# A nanobody on the helical face of a DUF922 protein

The surface this nanobody covers is a mostly helical face of a DUF922 domain-containing protein from an unclassified Rhodanobacter. Small and hydrophobic side chains lie there among charged ones. All structures and binding effects described here are inferred by computation, not observed in experiments.

Target sequence: MGLRIRQVLAAVVIGTTSCVASANDVLLVHYDIVGKSANDLRQELNTKGPTDKDGKRFDGITQWHVAWTFHYAPTTEGCKLTEIRTSVEGTTTLPRWVDGSNASNSLIRKWQDYMAALSLHEDGHYAHGVGAAKEIEALGQSFHVSDNCSTIAKAFNDQASSILERYKAMDATYDNDTNHGQTQGARFP

Starting nanobody: QVQLVESGGGLVQAGGSLRLSCAASGSNYIFLISGWYRQAPGKERELVAAILLDGSTNYADSVKGRFTISRDNAKNTVYLQMNSLKPEDTAVYYCNFLAADISSSDGSSHPYWGKGTPVTVSS

In silico complex, binder last:
Amino acid sequence: MGLRIRQVLAAVVIGTTSCVASANDVLLVHYDIVGKSANDLRQELNTKGPTDKDGKRFDGITQWHVAWTFHYAPTTEGCKLTEIRTSVEGTTTLPRWVDGSNASNSLIRKWQDYMAALSLHEDGHYAHGVGAAKEIEALGQSFHVSDNCSTIAKAFNDQASSILERYKAMDATYDNDTNHGQTQGARFP
Amino acid sequence: QVQLVESGGGLVQAGGSLRLSCAASGSNYIFLISGWYRQAPGKERELVAAILLDGSTNYADSVKGRFTISRDNAKNTVYLQMNSLKPEDTAVYYCNFLAADISSSDGSSHPYWGKGTPVTVSS
Repeated sequence: MGLRIRQVLAAVVIGTTSCVASANDVLLVHYDIVGKSANDLRQELNTKGPTDKDGKRFDGITQWHVAWTFHYAPTTEGCKLTEIRTSVEGTTTLPRWVDGSNASNSLIRKWQDYMAALSLHEDGHYAHGVGAAKEIEALGQSFHVSDNCSTIAKAFNDQASSILERYKAMDATYDNDTNHGQTQGARFP
Repeated sequence: QVQLVESGGGLVQAGGSLRLSCAASGSNYIFLISGWYRQAPGKERELVAAILLDGSTNYADSVKGRFTISRDNAKNTVYLQMNSLKPEDTAVYYCNFLAADISSSDGSSHPYWGKGTPVTVSS
């Protein structure tokens, strides 16, 4: 099975900025493959596909990163967050079949169906980053401490990091639950 | 637990339109992906369309330009507008949600499937 995700990286930023709305962005990168048969294409995927940090090769890979910034202010009862914003950045690497115009219609159809399913599987990895960001924003909307403002940044960052860790675990389980996208149709040939 | 209820299927002549709906029940979930698959008799289930939490969409090539997926977040409902229907679109249509449980500490997300709604396109 060549479908796999892999890198999740948390970033924590503490600041006093007037933030614009959350920004979500996925950079799509292709590697070119060539072939006139299913076997040709499978061999190209197996040799040219992206690798994770351990060198394991996959047909597609998605990396995502969540960052957040917030402001806070004293209250009569302690300290509260006054602003929270998040961003999610992702890179998805997918194959591109560059010489398929002369291939059989049945192979072209099978490739198209595979690419739709593989793309959806990779989108599912990115969606975990978006989910983490959404929960971190929700946490920040009403976040407060009854101490003073010297503790709120650590308290918030600890809880935001716990949310992020939970989504990293969900993202790993997602591959197991989908058999690396196969239950979503990401099977080639 | 998440339960999905599809509606809007039926019989339609080629060239016609249908709109499918799928409502998710459950108050403690974030729906990361919502979408539609279909399965014709004797064939494997195939992706039709999906919409992600951030609003981006994914379509099978066979339906691009004819089908449109959309979502109403307030109702936890996903819609599939199917235009210019062809006999090849005849299948049972299943909605599918990838749901993250926000009330649990176990950190799991799972796909959930509807029971299916049949669509028949007569020539």

Residues are numbered sequentially along each chain, not by an antibody scheme. Mutations are always in the binder, and each design is made from and compared with the reference, the best design so far.

At the start, the binder's CDR1 loop lies against target Leu120, Gly124, Ala127 and His128, CDR2 runs from target Leu120 to Lys134, and CDR3 reaches target His128, Met170, Tyr174 and Asp177. The nanobody framework contributes further contacts.

## The three loops across the helices

Design 1. Is the L32V, Y59F, I102W variant predicted to bind better than, worse than or the same as the reference?

Result: Worse. Shortening Leu32 to valine keeps the contact with target His128 but gives up Ala127. Trp102 rests against target Arg166 and Tyr167, which isoleucine only grazes, and position 59 stays marginal. Binder Leu53 also leaves target Val130 and Lys134. These losses may outweigh the gains, which include a hydrogen bond from binder Asn58 to target Asp123.

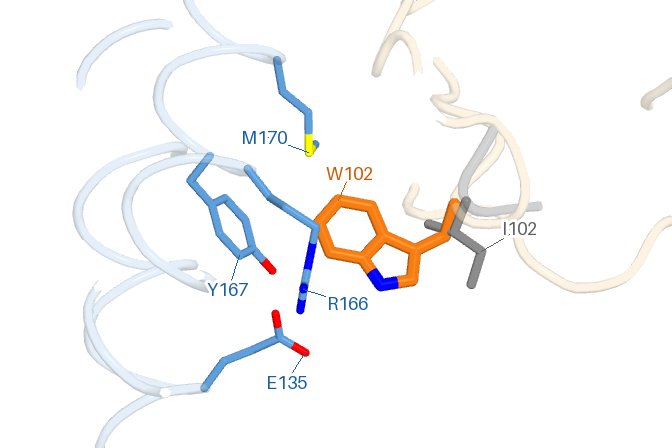
I102W near target Glu135, Arg166, Tyr167 and Met170, with the old binder overlaid on the new pose (old side chain gray, new orange, target residues blue). Each close-up shows one of several predicted models, with close polar atoms joined by dashes; a bond that most other predictions lack is treated as absent in the text.

Design 2. If you try L53I, I102P and H110P, what outcome do you anticipate?

Result: Essentially no predicted change. Ile53, still hydrophobic, keeps target Val130 and Lys134 and adds Ala127, while Pro102 meets target Glu135. Pro110 cannot make histidine's hydrogen bond to target Asp177, and binder Ser109 loses its bond to target His128. Gains and losses appear to cancel.

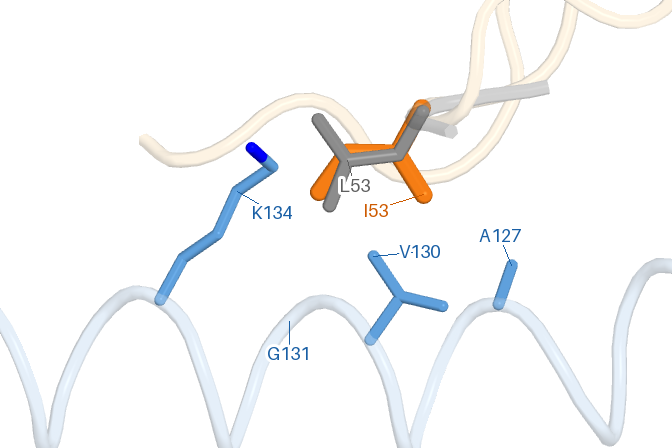
L53I beside target Ala127, Val130, Gly131 and Lys134.

Design 3. Would you classify A50V, A100H, D101E as affinity-enhancing, affinity-reducing or neutral?

Result: Strongly affinity-reducing, by prediction. In the reference, Ala50 touches target Leu120 and Ala100 touches target Met170, which Asp101 only brushes. The variant has no reliable placement, so its contacts are unknown. Enlarging two alanines already against the target could cause crowding.

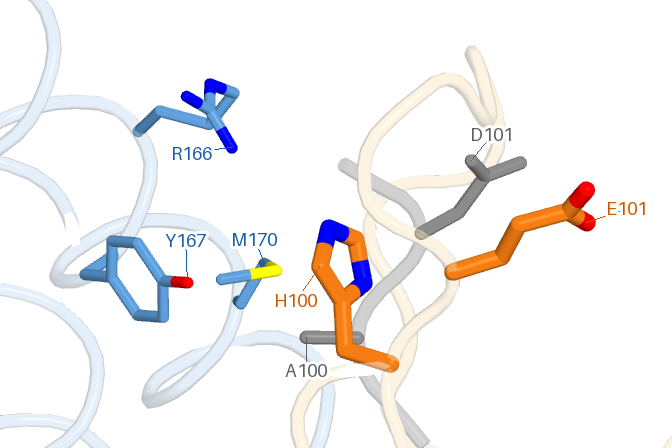
A100H and D101E, shown with target Arg166, Tyr167 and Met170.

Design 4. Is the L52H, H110N, P111K variant a stronger binder?

Result: No, it is predicted to be much weaker, and no dependable complex emerges. Leu52 normally lies against target Asp123, while His110 bonds to target Asp177 and Pro111 skims it. Design 2 tolerates losing that bond, so suspicion falls more on replacing the CDR2 leucine or the loop-stiffening proline.

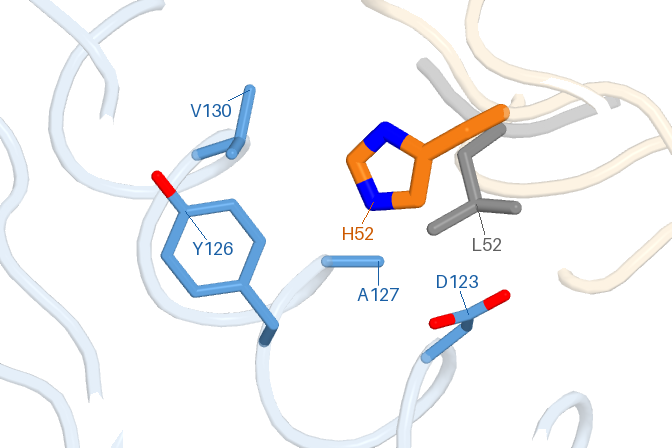
L52H with target Asp123, Tyr126, Ala127 and Val130.

Design 5. Does the I30N, L52P, S105R variant bind more tightly or more loosely than the reference?

Result: Far more loosely, in the prediction, with its position on the target unresolved. Ile30 and Ser105 have only glancing contacts in the reference, the latter with target Arg166, which an arginine might repel. Proline removes the leucine beside target Asp123 and may also distort CDR2.

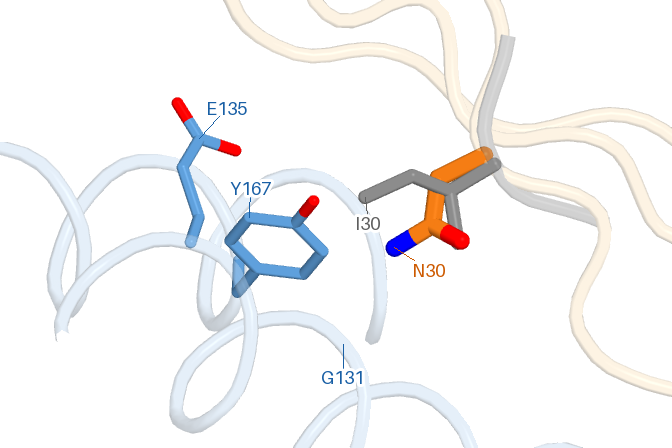
I30N with target Gly131, Glu135 and Tyr167.

Design 6. Is L32R, L52V, L53N better, worse or the same for binding?

Result: Much worse, as modelled, with no trustworthy binding arrangement. The three leucines cover target Ala127 and His128, Asp123, and Val130 and Lys134, respectively. Making one charged, one shorter and one polar plausibly dismantles a shared hydrophobic patch.

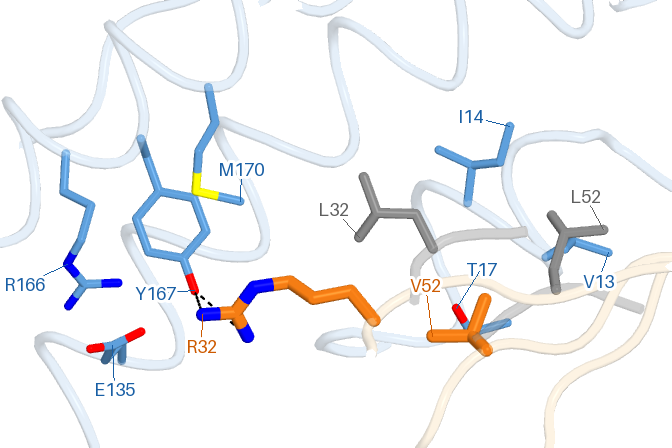
L32R and L52V, drawn with target Val13, Ile14, Thr17, Glu135, Arg166, Tyr167 and Met170.

## CDR3 and the target stretch from Arg166 to Asp177

Design 7. What would you expect from S104G, S105D and G107D?

Result: A predicted improvement, and this becomes the reference. Where Gly107 only skirts the surface, Asp107 rests on target Ala169 and forms a backbone-to-backbone hydrogen bond with Met170. Position 104 still grazes target Arg166, while Asp105 loses that faint contact. A better-seated loop may explain the gain; no salt bridge appears for either new aspartate.

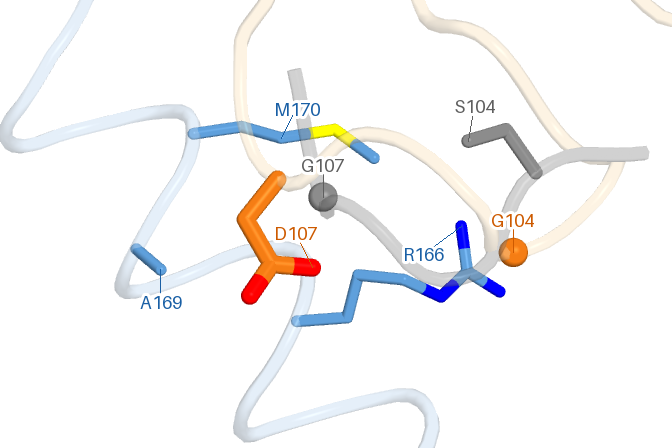
G107D and S104G near target Arg166, Ala169 and Met170.

Design 8. Is L98Y, G104S, D105S affinity-enhancing, affinity-reducing or neutral?

Result: Affinity-enhancing, by prediction, so it is the new reference. Tyr98 keeps leucine's contact with target Tyr174, and its hydroxyl can reach target Asp177, where a hydrogen bond appears. The restored serines only brush target Arg166. Binder Ile33 trades target Leu120 for Tyr174, while binder Leu52 and Asn58 take up Leu120. Tyrosine is the likeliest contributor, though it is not tested alone.

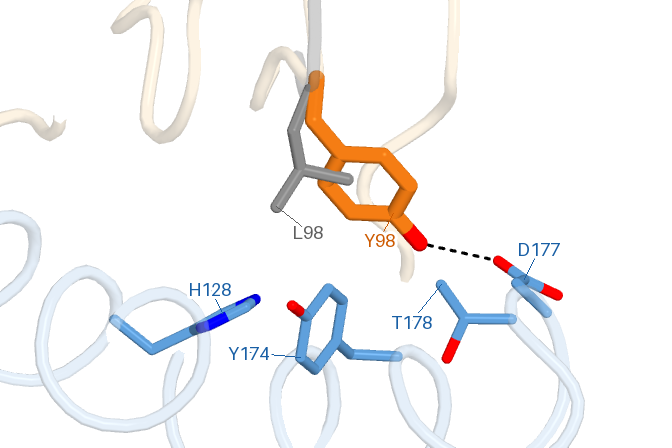
L98Y among target His128, Tyr174, Asp177 and Thr178.

Design 9. Does T57D, D107E, S109A make a stronger binder?

Result: No, it is predicted to bind about as well, so design 8 remains the reference. Position 57 stays clear of the target. Glu107 preserves the contact with target Ala169 and the backbone bond to Met170, as expected of a bond that needs no particular side chain. Ala109 gives up serine's hydrogen bond to target His128 at little apparent cost.

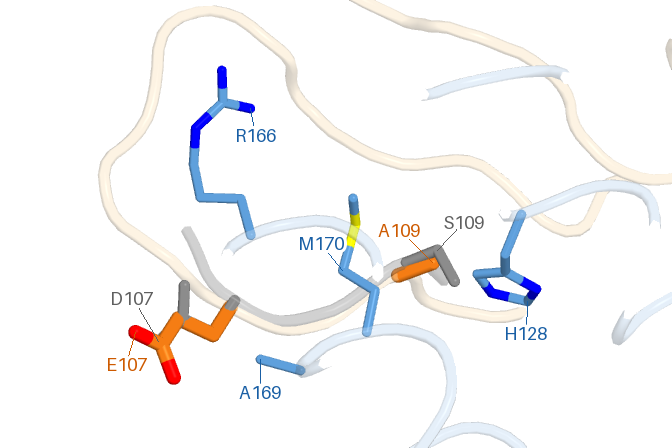
D107E and S109A near target His128, Arg166, Ala169 and Met170.

## CDR1, CDR2 and the base of CDR3

Design 10. Does the N58D, Y98P, S104N variant hold the target more tightly or more loosely?

Result: Much more loosely, by prediction, and it cannot be placed with confidence. Asn58 touches target Leu120 and hydrogen-bonds to Asp123, so aspartate there could set two negative charges together. Pro98 removes the ring and hydroxyl that engage target Tyr174 and Asp177. Position 104 is peripheral.

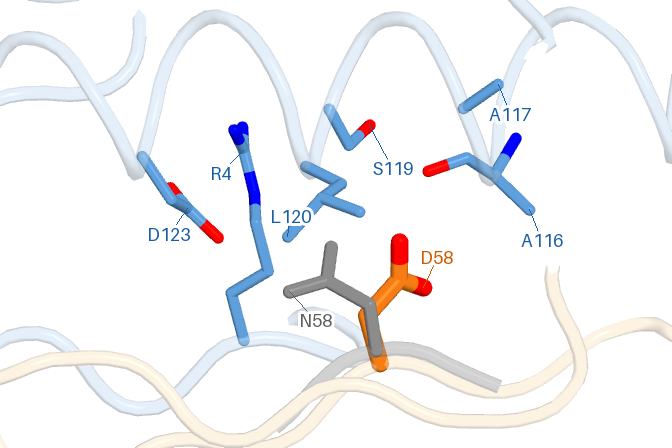
N58D overlaid on the earlier pose, near target Ala116, Ser119, Leu120 and Asp123.

Design 11. Is L32H, L52Y, D106L better than, worse than or the same as the reference?

Result: Far worse in the prediction, which finds no convincing complex. Rings replace the leucine against target Ala127 and His128 and the one against target Leu120 and Asp123; Asp106 has only fringe contacts with target Arg166 and Met170. With smaller and larger replacements at 32 and 52 all in poorer designs, leucine's shape may matter.

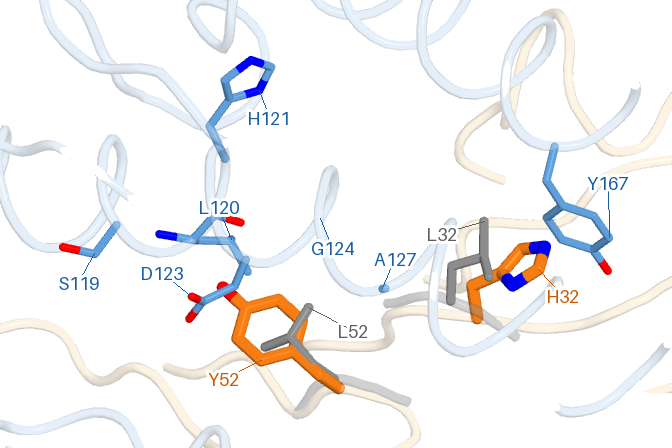
L52Y and L32H overlaid on the earlier pose, near target Leu120, Asp123, Gly124 and Ala127.

Design 12. What do you anticipate from I33H, Y98F and I102V?

Result: A steep predicted decline, with the binding geometry left uncertain. Ile33 fits against target Gly124 and Tyr174, where a polar ring may sit poorly. Phe98 lacks the hydroxyl that bonds to target Asp177, and Val102 shortens a side chain touching target Glu135. Their effects cannot be separated.

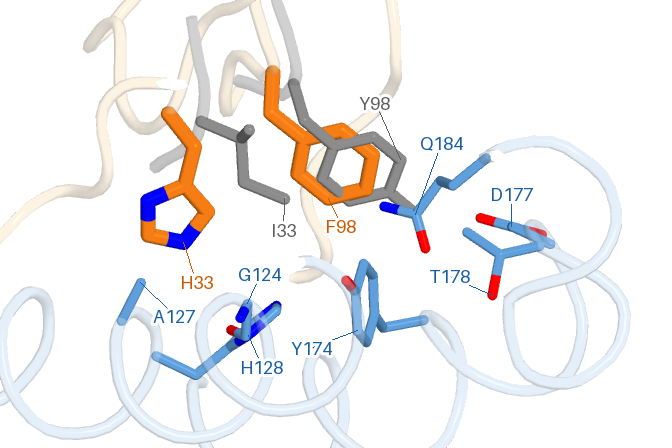
Y98F and I33H overlaid on the earlier pose, near target Gly124, His128, Tyr174 and Asp177.

Design 13. How would you classify I30M, N58V, D107G: affinity-enhancing, affinity-reducing or neutral?

Result: Affinity-enhancing, as computed, and it becomes the reference. The longer, flexible Met30 settles against target Gly131 and Lys134, where isoleucine has little purchase. Val58 gives up the hydrogen bond to target Asp123 but covers Ala116 as well as Leu120, and binder Leu47 gains target Ala117. Gly107 loses target Ala169 and the backbone bond to Met170. Added nonpolar contact seems to outweigh the lost bonds.

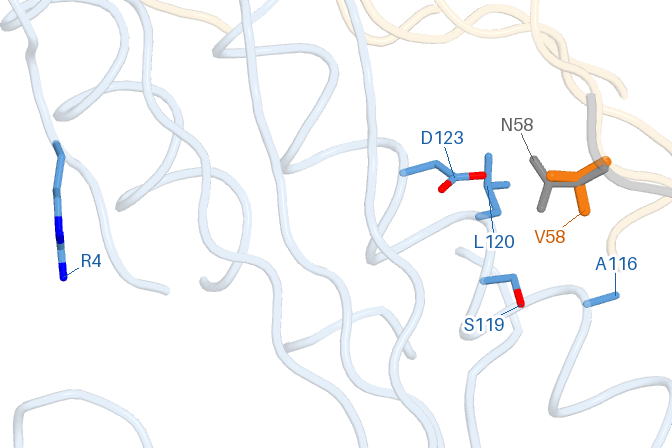
N58V near target Ala116, Ser119, Leu120 and Asp123.

Design 14. Is the Y29F, L53I, Y98L variant stronger?

Result: No, it is predicted to be weaker. Position 29 stays off the target, and Ile53 again adds target Ala127. Leu98 retains target Tyr174 but loses Asp177, while binder Ile33 moves from target Tyr174 back to Leu120. Since L53I is tolerated in design 2, losing Tyr98 is the most plausible cause.

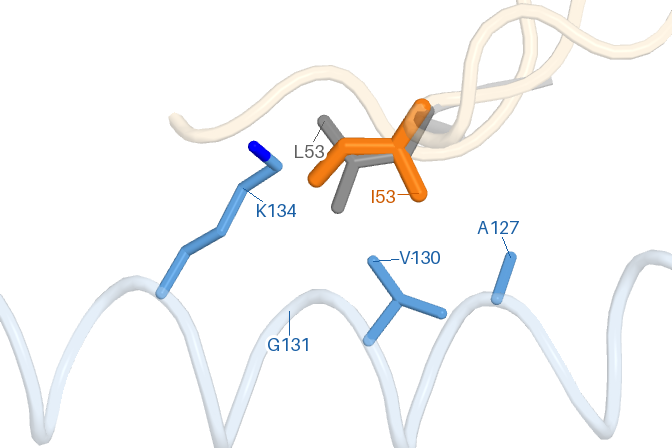
L53I with target Ala127, Val130, Gly131 and Lys134.

Design 15. Does A50F, L53E, V58F bind more tightly or more loosely than the reference?

Result: Far more loosely, as modelled, with no credible docked position. Ala50 and Val58 both meet target Leu120, where two phenyl rings may not fit. Glu53 could in principle pair with target Lys134, but it also puts charge where leucine covers target Val130.

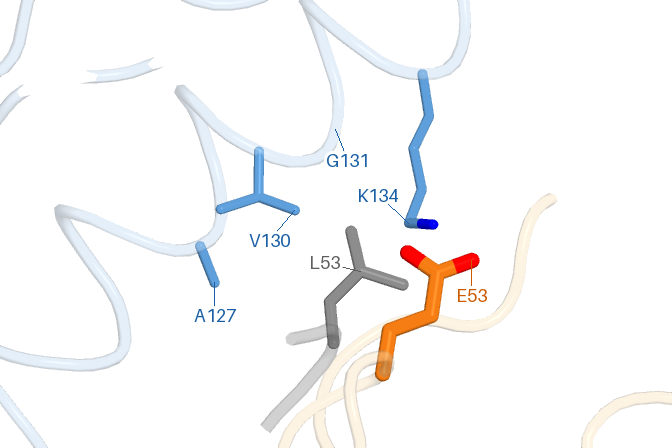
L53E overlaid on the earlier pose, beside target Ala127, Val130, Gly131 and Lys134.

Design 16. Is M30H, Y98V, H110E better, worse or the same?

Result: Much worse, by prediction, and its contacts cannot be read reliably. The mutations replace the methionine against target Gly131 and Lys134 and the tyrosine spanning target Tyr174 and Asp177. Glu110 also brings a negative charge near that aspartate, which may repel it.

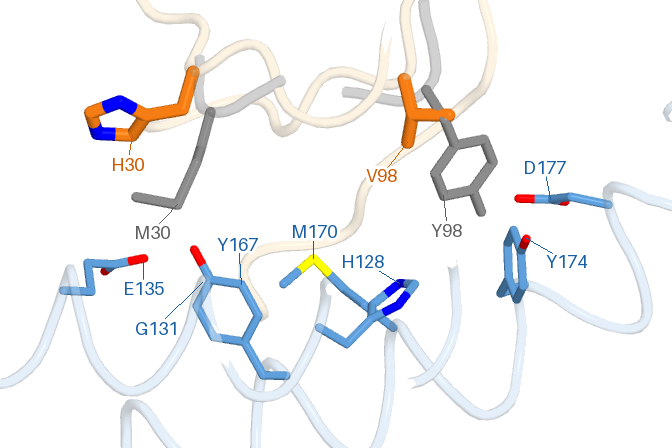
Y98V and M30H overlaid on the earlier pose, with target Gly131, Glu135, Tyr174 and Asp177.

Design 17. If you try Y98F, S105T and S109N, what outcome do you expect?

Result: A large predicted decline. The binder changes position, and none of the new residues keeps a consistent contact. Position 98 leaves target Tyr174 and Asp177, and position 109 leaves target Met170; binder Leu47 and Asp54 also lose target Ala116 and Val130. The missing hydroxyl may contribute, but leucine lacks it too and stays docked, so it does not explain the shift alone.

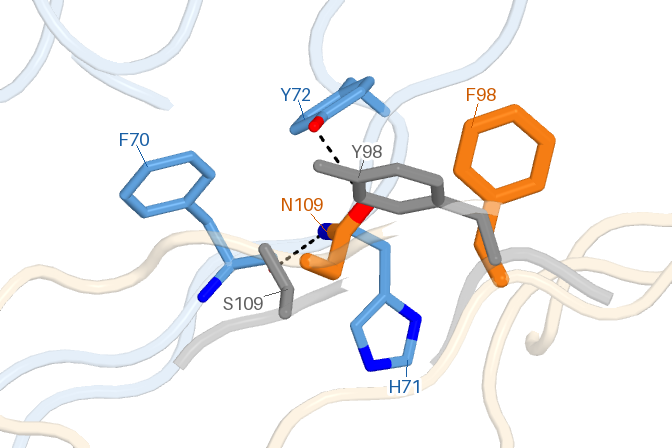
Y98F and S109N with target Phe70, His71 and Tyr72, the old binder overlaid on the new pose.

## The whole interface

Design 13 is the best overall, with a confidently modelled interface and much better predicted binding than the start. It retains I30M, N58V and L98Y; the mutations of design 7 have all reverted.

Final nanobody: QVQLVESGGGLVQAGGSLRLSCAASGSNYMFLISGWYRQAPGKERELVAAILLDGSTVYADSVKGRFTISRDNAKNTVYLQMNSLKPEDTAVYYCNFYAADISSSDGSSHPYWGKGTPVTVSS

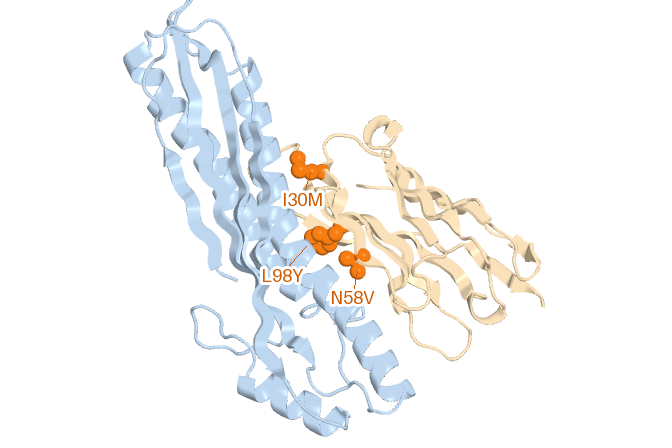
The final complex, with the target pale blue, the binder pale orange and side chains that differ from the start as orange spheres.

## What this target wants from a binder

The predictions favor nonpolar side chains of well-matched size along the target stretch from Ala116 to Lys134. Binder Leu47, Ala50, Leu52 and Val58 surround target Leu120. Binder Leu32 and Ile33 cover target Gly124, Ala127 and His128, while Met30 and Leu53 extend the patch to target Lys134. Isoleucine appears acceptable at 53.

In CDR3, they favor tyrosine at 98, which both contacts target Tyr174 and hydrogen-bonds to Asp177, and small residues at 100 and 109 against target Met170. The framework keeps binder Tyr37 against target Gln184 and a salt bridge from binder Glu44 to target Arg187. Hydrogen bonds from binder positions 58, 107, 109 and 110 appear dispensable.

The predictions argue against enlarging binder Ala50 or Ala100, replacing Leu32, Leu52 or Tyr98, making 30, 33 or 53 polar, and putting acidic residues at 58 or 110, beside the target's aspartates. Because mutations always come in groups, these preferences are inferences from combinations.